# Mutating a minibinder against an MltR family regulator

The target was a DNA-binding MltR family transcriptional regulator from Enterobacterales.

Target sequence: MTVFTEDQVLEMLSGQTNLNDFLHAANAILLSGIKQFLPHLFINNDEDIREFAVKPLLAKSGPLDSIDVSLRLIYALGKIKKPVYADILLFSQLDEHLKAGAEIVEFHEETAYEFIQNLSCVTDNTLMFQSVEKMKFAGFETFSKARYGNLVRTALSLAVTDLLKELTYECDADH

Starting binder sequence: MIETLEKSTEVPEEMRPLADEAERLARRVEDGAPDAEESARELVRVLRFLGEFNPAAEEALPELKREIGEALRRN

Computed backbone of the complex, before any changes:
């Protein structure tokens, strides 16, 4: 079982130098969390059901080997709340969008800020979000692009840990 | 725990509310409040954020985590 701790997630993400590489790493981490969660959806332990129904569903290239499909199933079964579902979907959609383009997007660019504005797990942390806002609107003549970019990466890294926690705390959230 | 935070909260005025929150969270952990575990998690997260402006905040994390562990075991 490969369950990442919060410190491991933050260390993995702190090494990403642009939004493109960050989203690729973040979505791999979120997919890992989903894959750890999915088996718990199948409560019937009958051997034939596990072998002929569950195993093919979870297999590589199977119907649940996809963030999009798996996330909808988890949400439809009431295992995550809407803000969590929406935030993870946004991570997946932006990753796909950036992969389709040729452009490298830096953390200080508007695209990254717009992404943060749409993440409930970030905007609900009012003090941290306001700090990002204040630094952005003070301007790059006042604070360096590099420092602002690092703040954005840290905010997004913390967002990933929040979302992963919602996928890994089944007994606290579902019982 | 407050002494560990002392240098870590020297930050620009724009970040003052976060520095104040770090001190509030630390007191919740020290006092064994009902939300001490969540407060400890949030405290570490706030210090990582403040570390982008004051390296002392990032440097304080190892000792702070040790103190948090002691406080949580104590309560």
């Amino acid at each position: 079982m490969t369950v990442f701790t919060e410190d491991q997630v933050l260390e993995m993400l702190s090494g990403q130098t642009n939004l493109n590489d960050f989203l690729h790493a973040a979505n791999a981490i979120l997919l890992s969390g989903i894959k750890q969660f999915l088996p718990h959806l199948f409560i019937n332990n009958d051997e034939d059901i596990r072998e002929f129904a569950v195993k093919p569903l979870l297999a590589k290239s199977g119907p649940l080997d996809s963030i999009d499909v798996s996330l909808r199933l988890i949400y439809a079964l009431g295992k995550i709340k809407k803000p969590v579902y929406a935030d993870i979907l946004l991570f997946s959609q932006l990753d796909e969008h950036l992969k389709a383009g040729a452009e490298i997007v830096e953390f200080h660019e508007e695209t990254a800020y717009e992404f943060i504005q749409n993440l409930s797990c970030v905007t609900d942390n009012t003090l941290m979000f306001q700090s990002v806002e204040k630094m952005k609107f003070a301007g790059f003549e006042t604070f360096s692009k590099a420092r602002y970019g690092n703040l954005v990466r840290t905010a997004l890294s913390l967002a990933v840990t929040d979302l992963l926690k919602e996928l890994t705390y089944e007994c606290d959230a579902d019982h | 725990m407050i002494e560990t935070l002392e240098k870590s909260t020297e930050v620009p005025e724009e970040m003052r509310p976060l520095a104040d929150e770090a001190e509030r969270l630390a007191r919740r952990v020290e006092d064994g409040a009902p939300d001490a575990e969540e407060s400890a998690r949030e405290l570490v997260r706030v210090l990582r954020f403040l570390g982008e402006f004051n390296p002392a905040a990032e440097e304080a994390l190892p000792e702070l985590k040790r103190e948090i562990g002691e406080a949580l075991r104590r309560n």

All structures and binding effects described here were computed, not measured.

## 1. P12S, R41K, E52K

According to the model, P12S, R41K and E52K together likely diminished binding greatly, leaving the starting design as the reference. The binder's P12 had touched target F143, its R41 had formed salt bridges with target E6 and D162, and its E52 had hydrogen-bonded to target T154. The mutant could not be placed reliably, so which change mattered remained unclear.

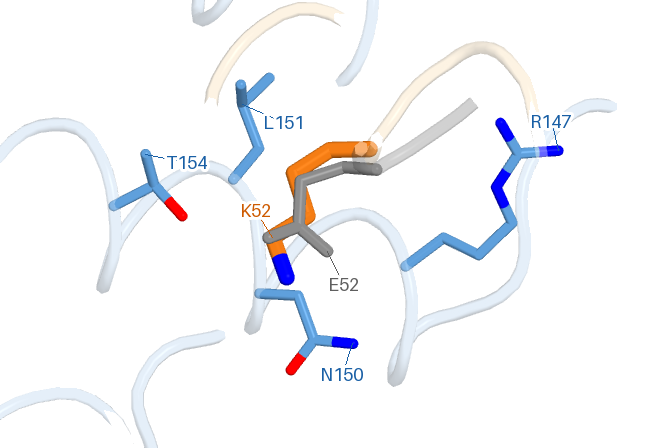
E52K beside target R147, N150, L151 and T154, with the old side chain gray, the new one orange and target residues blue. Dashes in these pictures mark polar contacts in a single prediction; a bond that most other predictions lack is treated as absent in the text.

## 2. L18F, F49I

Compared with the reference, the binder carrying L18F and F49I showed a large loss of predicted affinity. Binder L18 had rested against target L127, while F49 occupied a mostly nonpolar target patch of M128, S131, V132, L151 and A155. No dependable complex emerged. The smaller, β-branched isoleucine may have fitted that patch poorly, or the new ring at 18 may have crowded its neighbors.

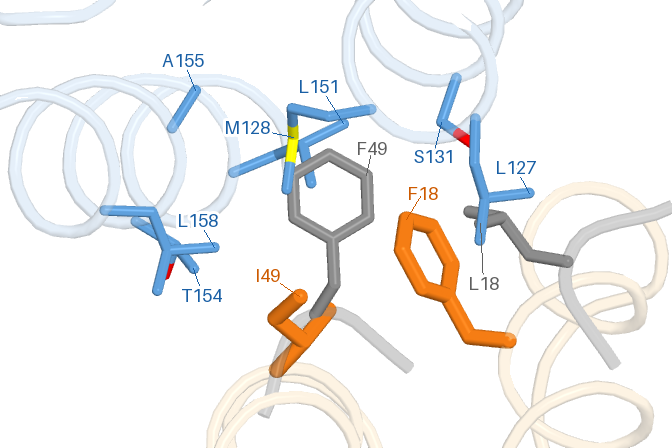
F49I and L18F with target L127, M128, S131, L151 and A155.

## 3. E13R, F49Q, F53Y

For E13R, F49Q and F53Y, the model returned severely impaired binding. Binder E13, in a loop, had no lasting target contact, whereas F53 had nestled among target M135, F143, R147 and L151. The new contacts were uncertain, but putting polar glutamine into the greasy site at 49 was a plausible cost.

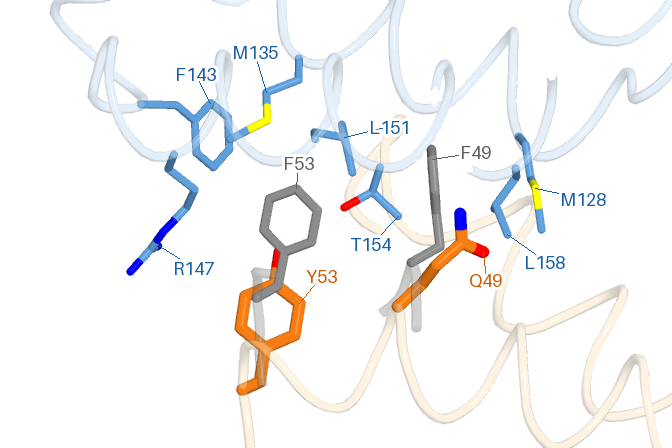
F49Q and F53Y laid onto the earlier pose, near target M128, M135, F143 and L151.

## 4. P17I, R41M, R45Q

Once the binder acquired P17I, R41M and R45Q, the complex was predicted to be far less stable. Binder P17 had only grazed the target, but R41 and R45 on helix 3 both paired with target D162, and R41 also with E6. Removing both positive charges may have left these acids without partners, although the mutant's position was too uncertain to confirm it.

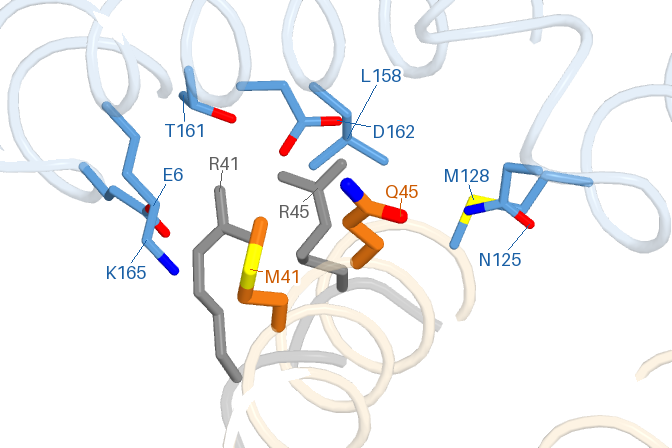
R41M and R45Q laid onto the earlier pose, near target E6, L158, T161, D162 and K165.

## 5. E14G, F49M, E52H

The computed estimate was that E14G, F49M and E52H strengthened binding, and this mutant became the reference. Binder H52 kept the hydrogen bond to target T154, also packed against it, and gained a backbone hydrogen bond with target R147. Flexible M49 lay against target M128 and L158, while G14 only brushed target K134. Elsewhere, binder M15 reached K134, R45 formed a salt bridge with target E6, and F53 met target S131. The gain could not be assigned to any single mutation.

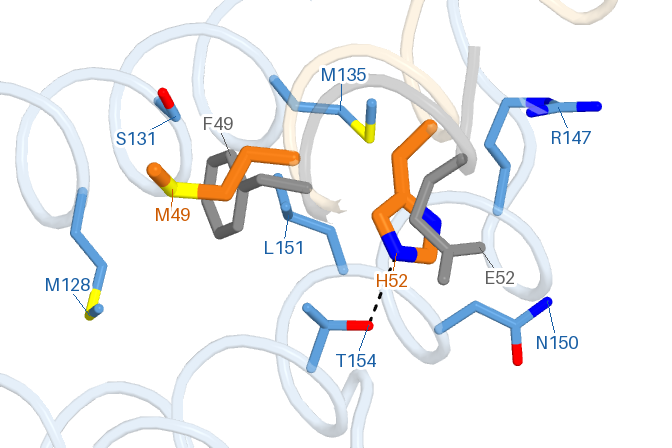
F49M and E52H with target M128, R147, N150, L151 and T154.

## 6. E38D, R41H, F53E

Relative to the new reference, E38D, R41H and F53E were predicted to bind far worse. Binder E38 and R41 had made salt bridges with target K165 and E6, respectively, which shorter aspartate and mostly neutral histidine might not sustain. F53E also put a charge where a ring had met nonpolar target M135, F143 and L151. Without a trustworthy structure, each remained a suspect.

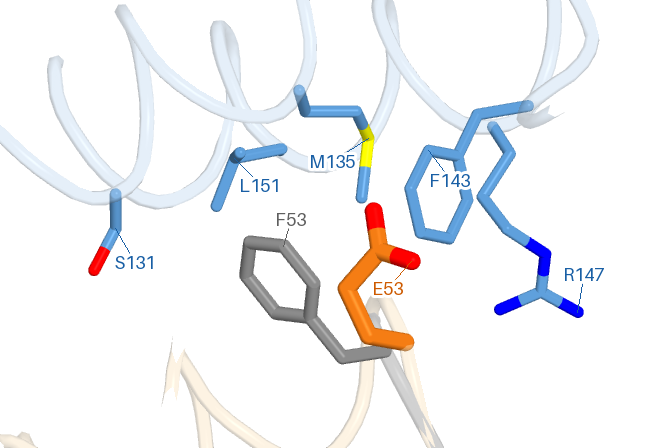
F53E laid onto the earlier pose, among target S131, M135, F143 and L151.

## 7. E21K, F53H

Going by the model, E21K and F53H likely reduced binding sharply. The first reversed a binder charge next to target L127, and the second offered a smaller, more polar ring to the target pocket around M135 and F143. Poorer hydrophobic burial was a reasonable explanation, though the binder found no well-defined placement.

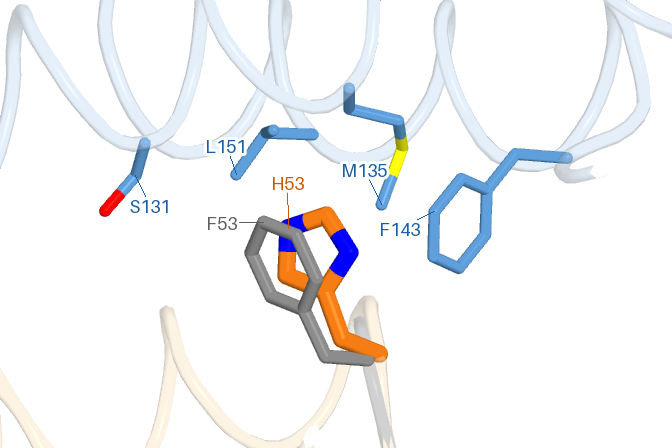
F53H laid onto the earlier pose, among target S131, M135, F143 and L151.

## 8. R45F, F53Y

Against the reference, the binder with R45F and F53Y showed a steep drop in computed affinity. Binder F45 touched target M128 and L158 but gave up arginine's salt bridges to E6 and D162 and its hydrogen bond to T161. Binder Y53 hydrogen-bonded to the target backbone at S131 and M135 while losing contact with L151. The new interactions apparently did not repay those lost.

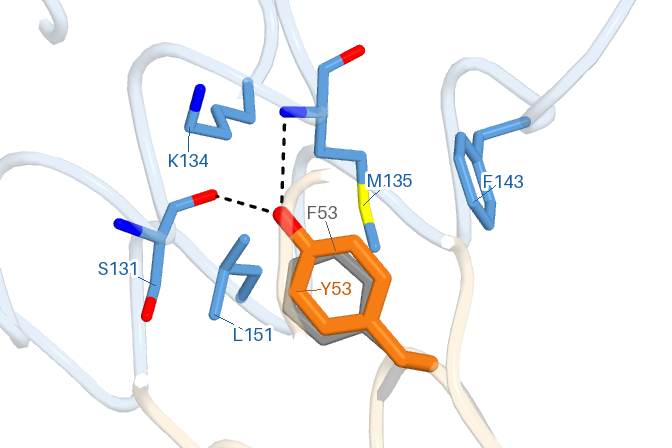
F53Y with target S131, K134, M135, F143 and L151.

## 9. V46T, R48Y, G51I

The model's result for V46T, R48Y and G51I was improved binding, and all were carried forward. Binder Y48 stayed against target L10 without arginine's salt bridge to D7, suggesting that this bridge was dispensable. Binder I51 made a backbone hydrogen bond with target R147, which glycine had scarcely reached, and replacing glycine may also have steadied helix 3. Position 46 still had no consistent contact, while binder M49 gained one with target A155.

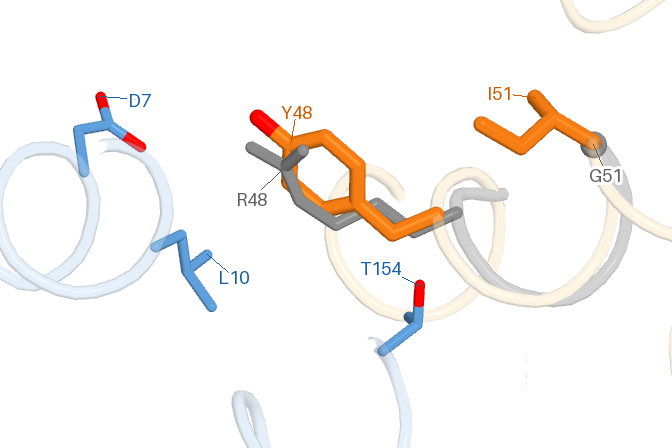
R48Y and G51I with target D7, L10 and T154.

## 10. E21W, M49Y, F53M

With E21W, M49Y and F53M in the binder, the complex was expected to be much less stable. Binder E21 had lain beside target L127, and M49 among target M128, L151, A155 and L158. Tyrosine may have brought an unsatisfied hydroxyl into that nonpolar patch, while methionine at 53 lacked the flat ring that had met target F143. No reliable arrangement was available to check either idea.

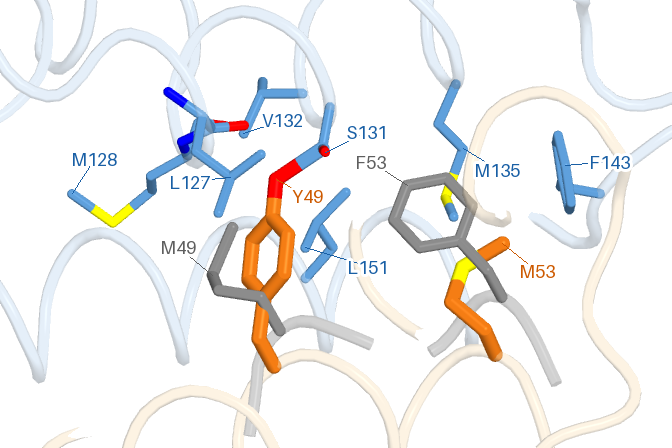
M49Y and F53M with target M128, S131, M135, F143 and L151.

## 11. R45Q, M49L

The R45Q and M49L mutant was predicted to bind better than the reference, and replaced it. Binder Q45 remained against target L158 and hydrogen-bonded to D162, giving up the salt bridges. Binder L49 contacted target M128 and L158, and R41 no longer held its charge close to target K165, possibly easing repulsion. R45Q had also appeared in mutant 4, so that loss probably reflected its companion mutations or the earlier background.

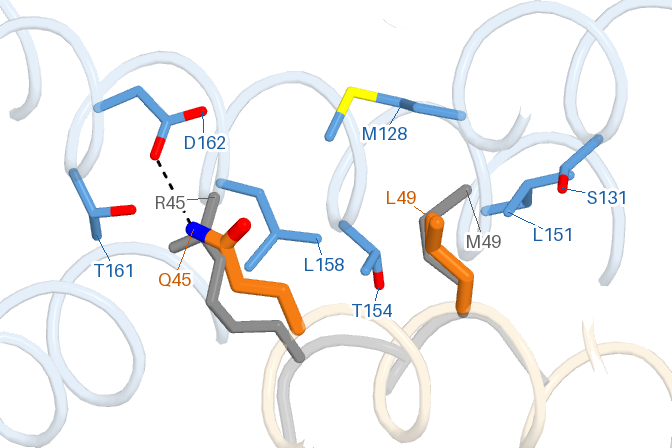
M49L and R45Q with target M128, L151, L158, T161 and D162.

## 12. G14Q, F53Y

The prediction was that G14Q and F53Y left binding about unchanged, so the reference stayed. Binder Q14 kept the backbone hydrogen bond that glycine by now made with target K134, and added packing there. Binder Y53 again exchanged contact with target L151 for hydrogen bonds to the backbone of S131 and M135. Tyrosine thus seemed tolerable here, hinting that other mutations drove the losses in mutants 3 and 8.

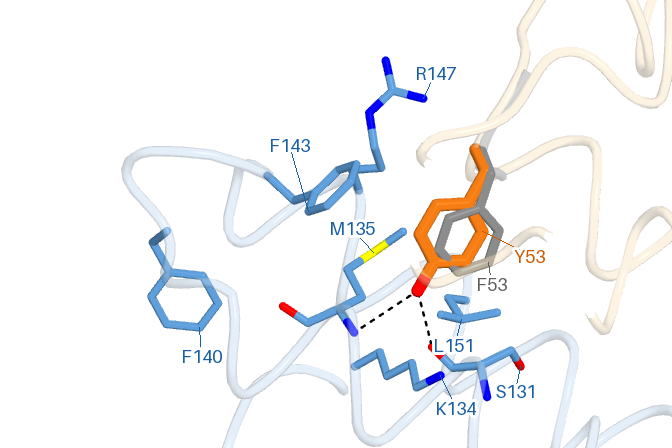
F53Y with target S131, M135, F140, F143 and L151.

## 13. L18F, Q45E, Y48L

As modelled, L18F, Q45E and Y48L likely weakened binding greatly. Binder Q45 had hydrogen-bonded to target D162, so glutamate would probably set like charges side by side. The binder also lost its ring against target L10 and gained bulk at 18, as in mutant 2. Its uncertain placement left these possibilities unresolved.

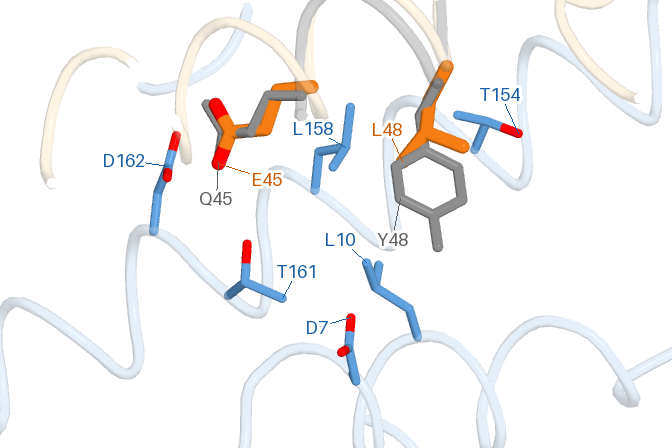
Q45E and Y48L laid onto the earlier pose, near target D7, L10, L158 and D162.

## 14. P12S, L49F, F53Y

Compared with the reference, the binder carrying P12S, L49F and F53Y showed a large loss of modelled affinity. The contacts did not readily explain it. Binder position 12 had no stable contact either way, F49 touched target L151 and A155 as well as M128 and L158, and Y53 hydrogen-bonded to the backbone of target S131 but left L151. The charge of binder R41 again approached target K165, which may have contributed.

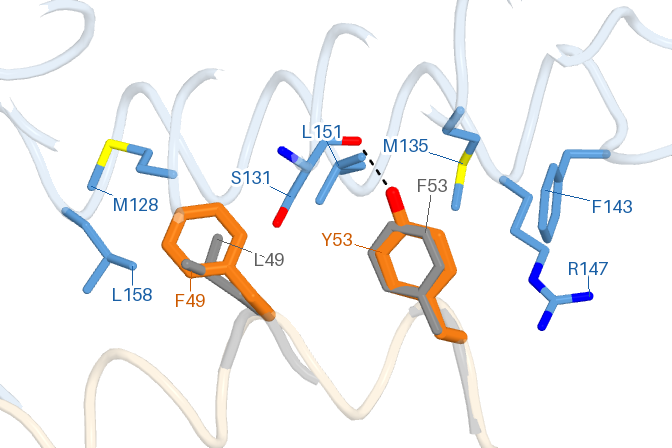
F53Y and L49F with target M128, S131, M135, F143, L151 and L158.

## 15. P12W, G14E, E21F

For P12W, G14E and E21F, the model gave heavily impaired binding. Binder G14 had made a backbone hydrogen bond with target K134, and E21 had leaned on target L127. Glutamate at 14 had been accommodated in the starting design, so suspicion fell more on the bulky rings, but no convincing complex emerged to show a cause.

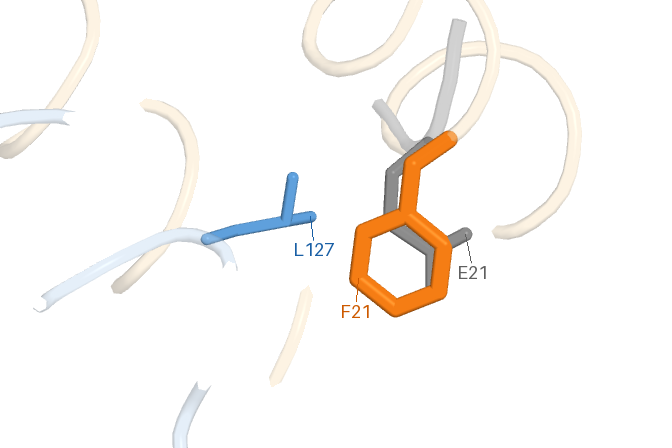
E21F laid onto the earlier pose, beside target L127.

## 16. M15L, P17K, F53N

After the binder acquired M15L, P17K and F53N, the complex was predicted to be far less stable. Binder M15 had lain against target S131 and K134, while P17 had only skimmed L127. The new geometry was unresolved, but small, polar asparagine probably could not fill the hydrophobic pocket vacated by F53.

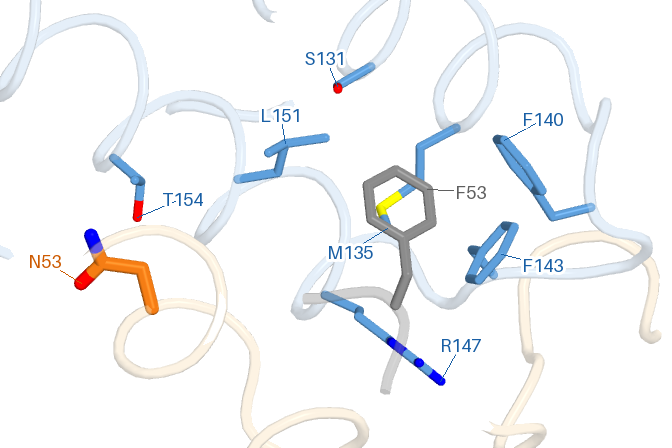
F53N laid onto the earlier pose, among target S131, M135, F143 and L151.

## The final design and what the target wanted

The best design was mutant 11, predicted to bind far better than the start through a confidently modelled interface. It carried E14G, R45Q, V46T, R48Y, F49L, G51I and E52H.

Final binder sequence: MIETLEKSTEVPEGMRPLADEAERLARRVEDGAPDAEESARELVQTLYLLIHFNPAAEEALPELKREIGEALRRN

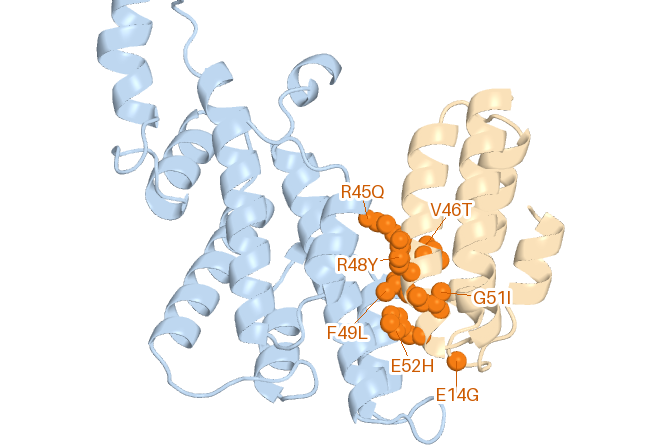
The whole final complex, with the target pale blue, the binder pale orange and side chains that differ from the start as orange spheres.

The predictions favored an interface carried by binder helix 3. At its hydrophobic center, they preferred leucine or methionine at 49 against target M128 and L158, and phenylalanine at 53 against target M135, F143 and L151, with tyrosine tolerated in one combination. Around these, they favored binder R41 pairing with target E6 and D162, neutral Q45 bonding to D162, aromatic Y48 on target L10, and H52 hydrogen-bonding to target T154. Support came from binder G14 and M15 at target K134, binder E21 at target L127, and binder K65 at target D7.

Because mutations always came in groups, the preferences at single positions remained inferences. With that caution, the predictions argued against replacing binder R41 or E21, and against phenylalanine at 18, an acid or aromatic ring at 45, polar or β-branched residues at 49, and anything tried at 53 other than phenylalanine or tyrosine.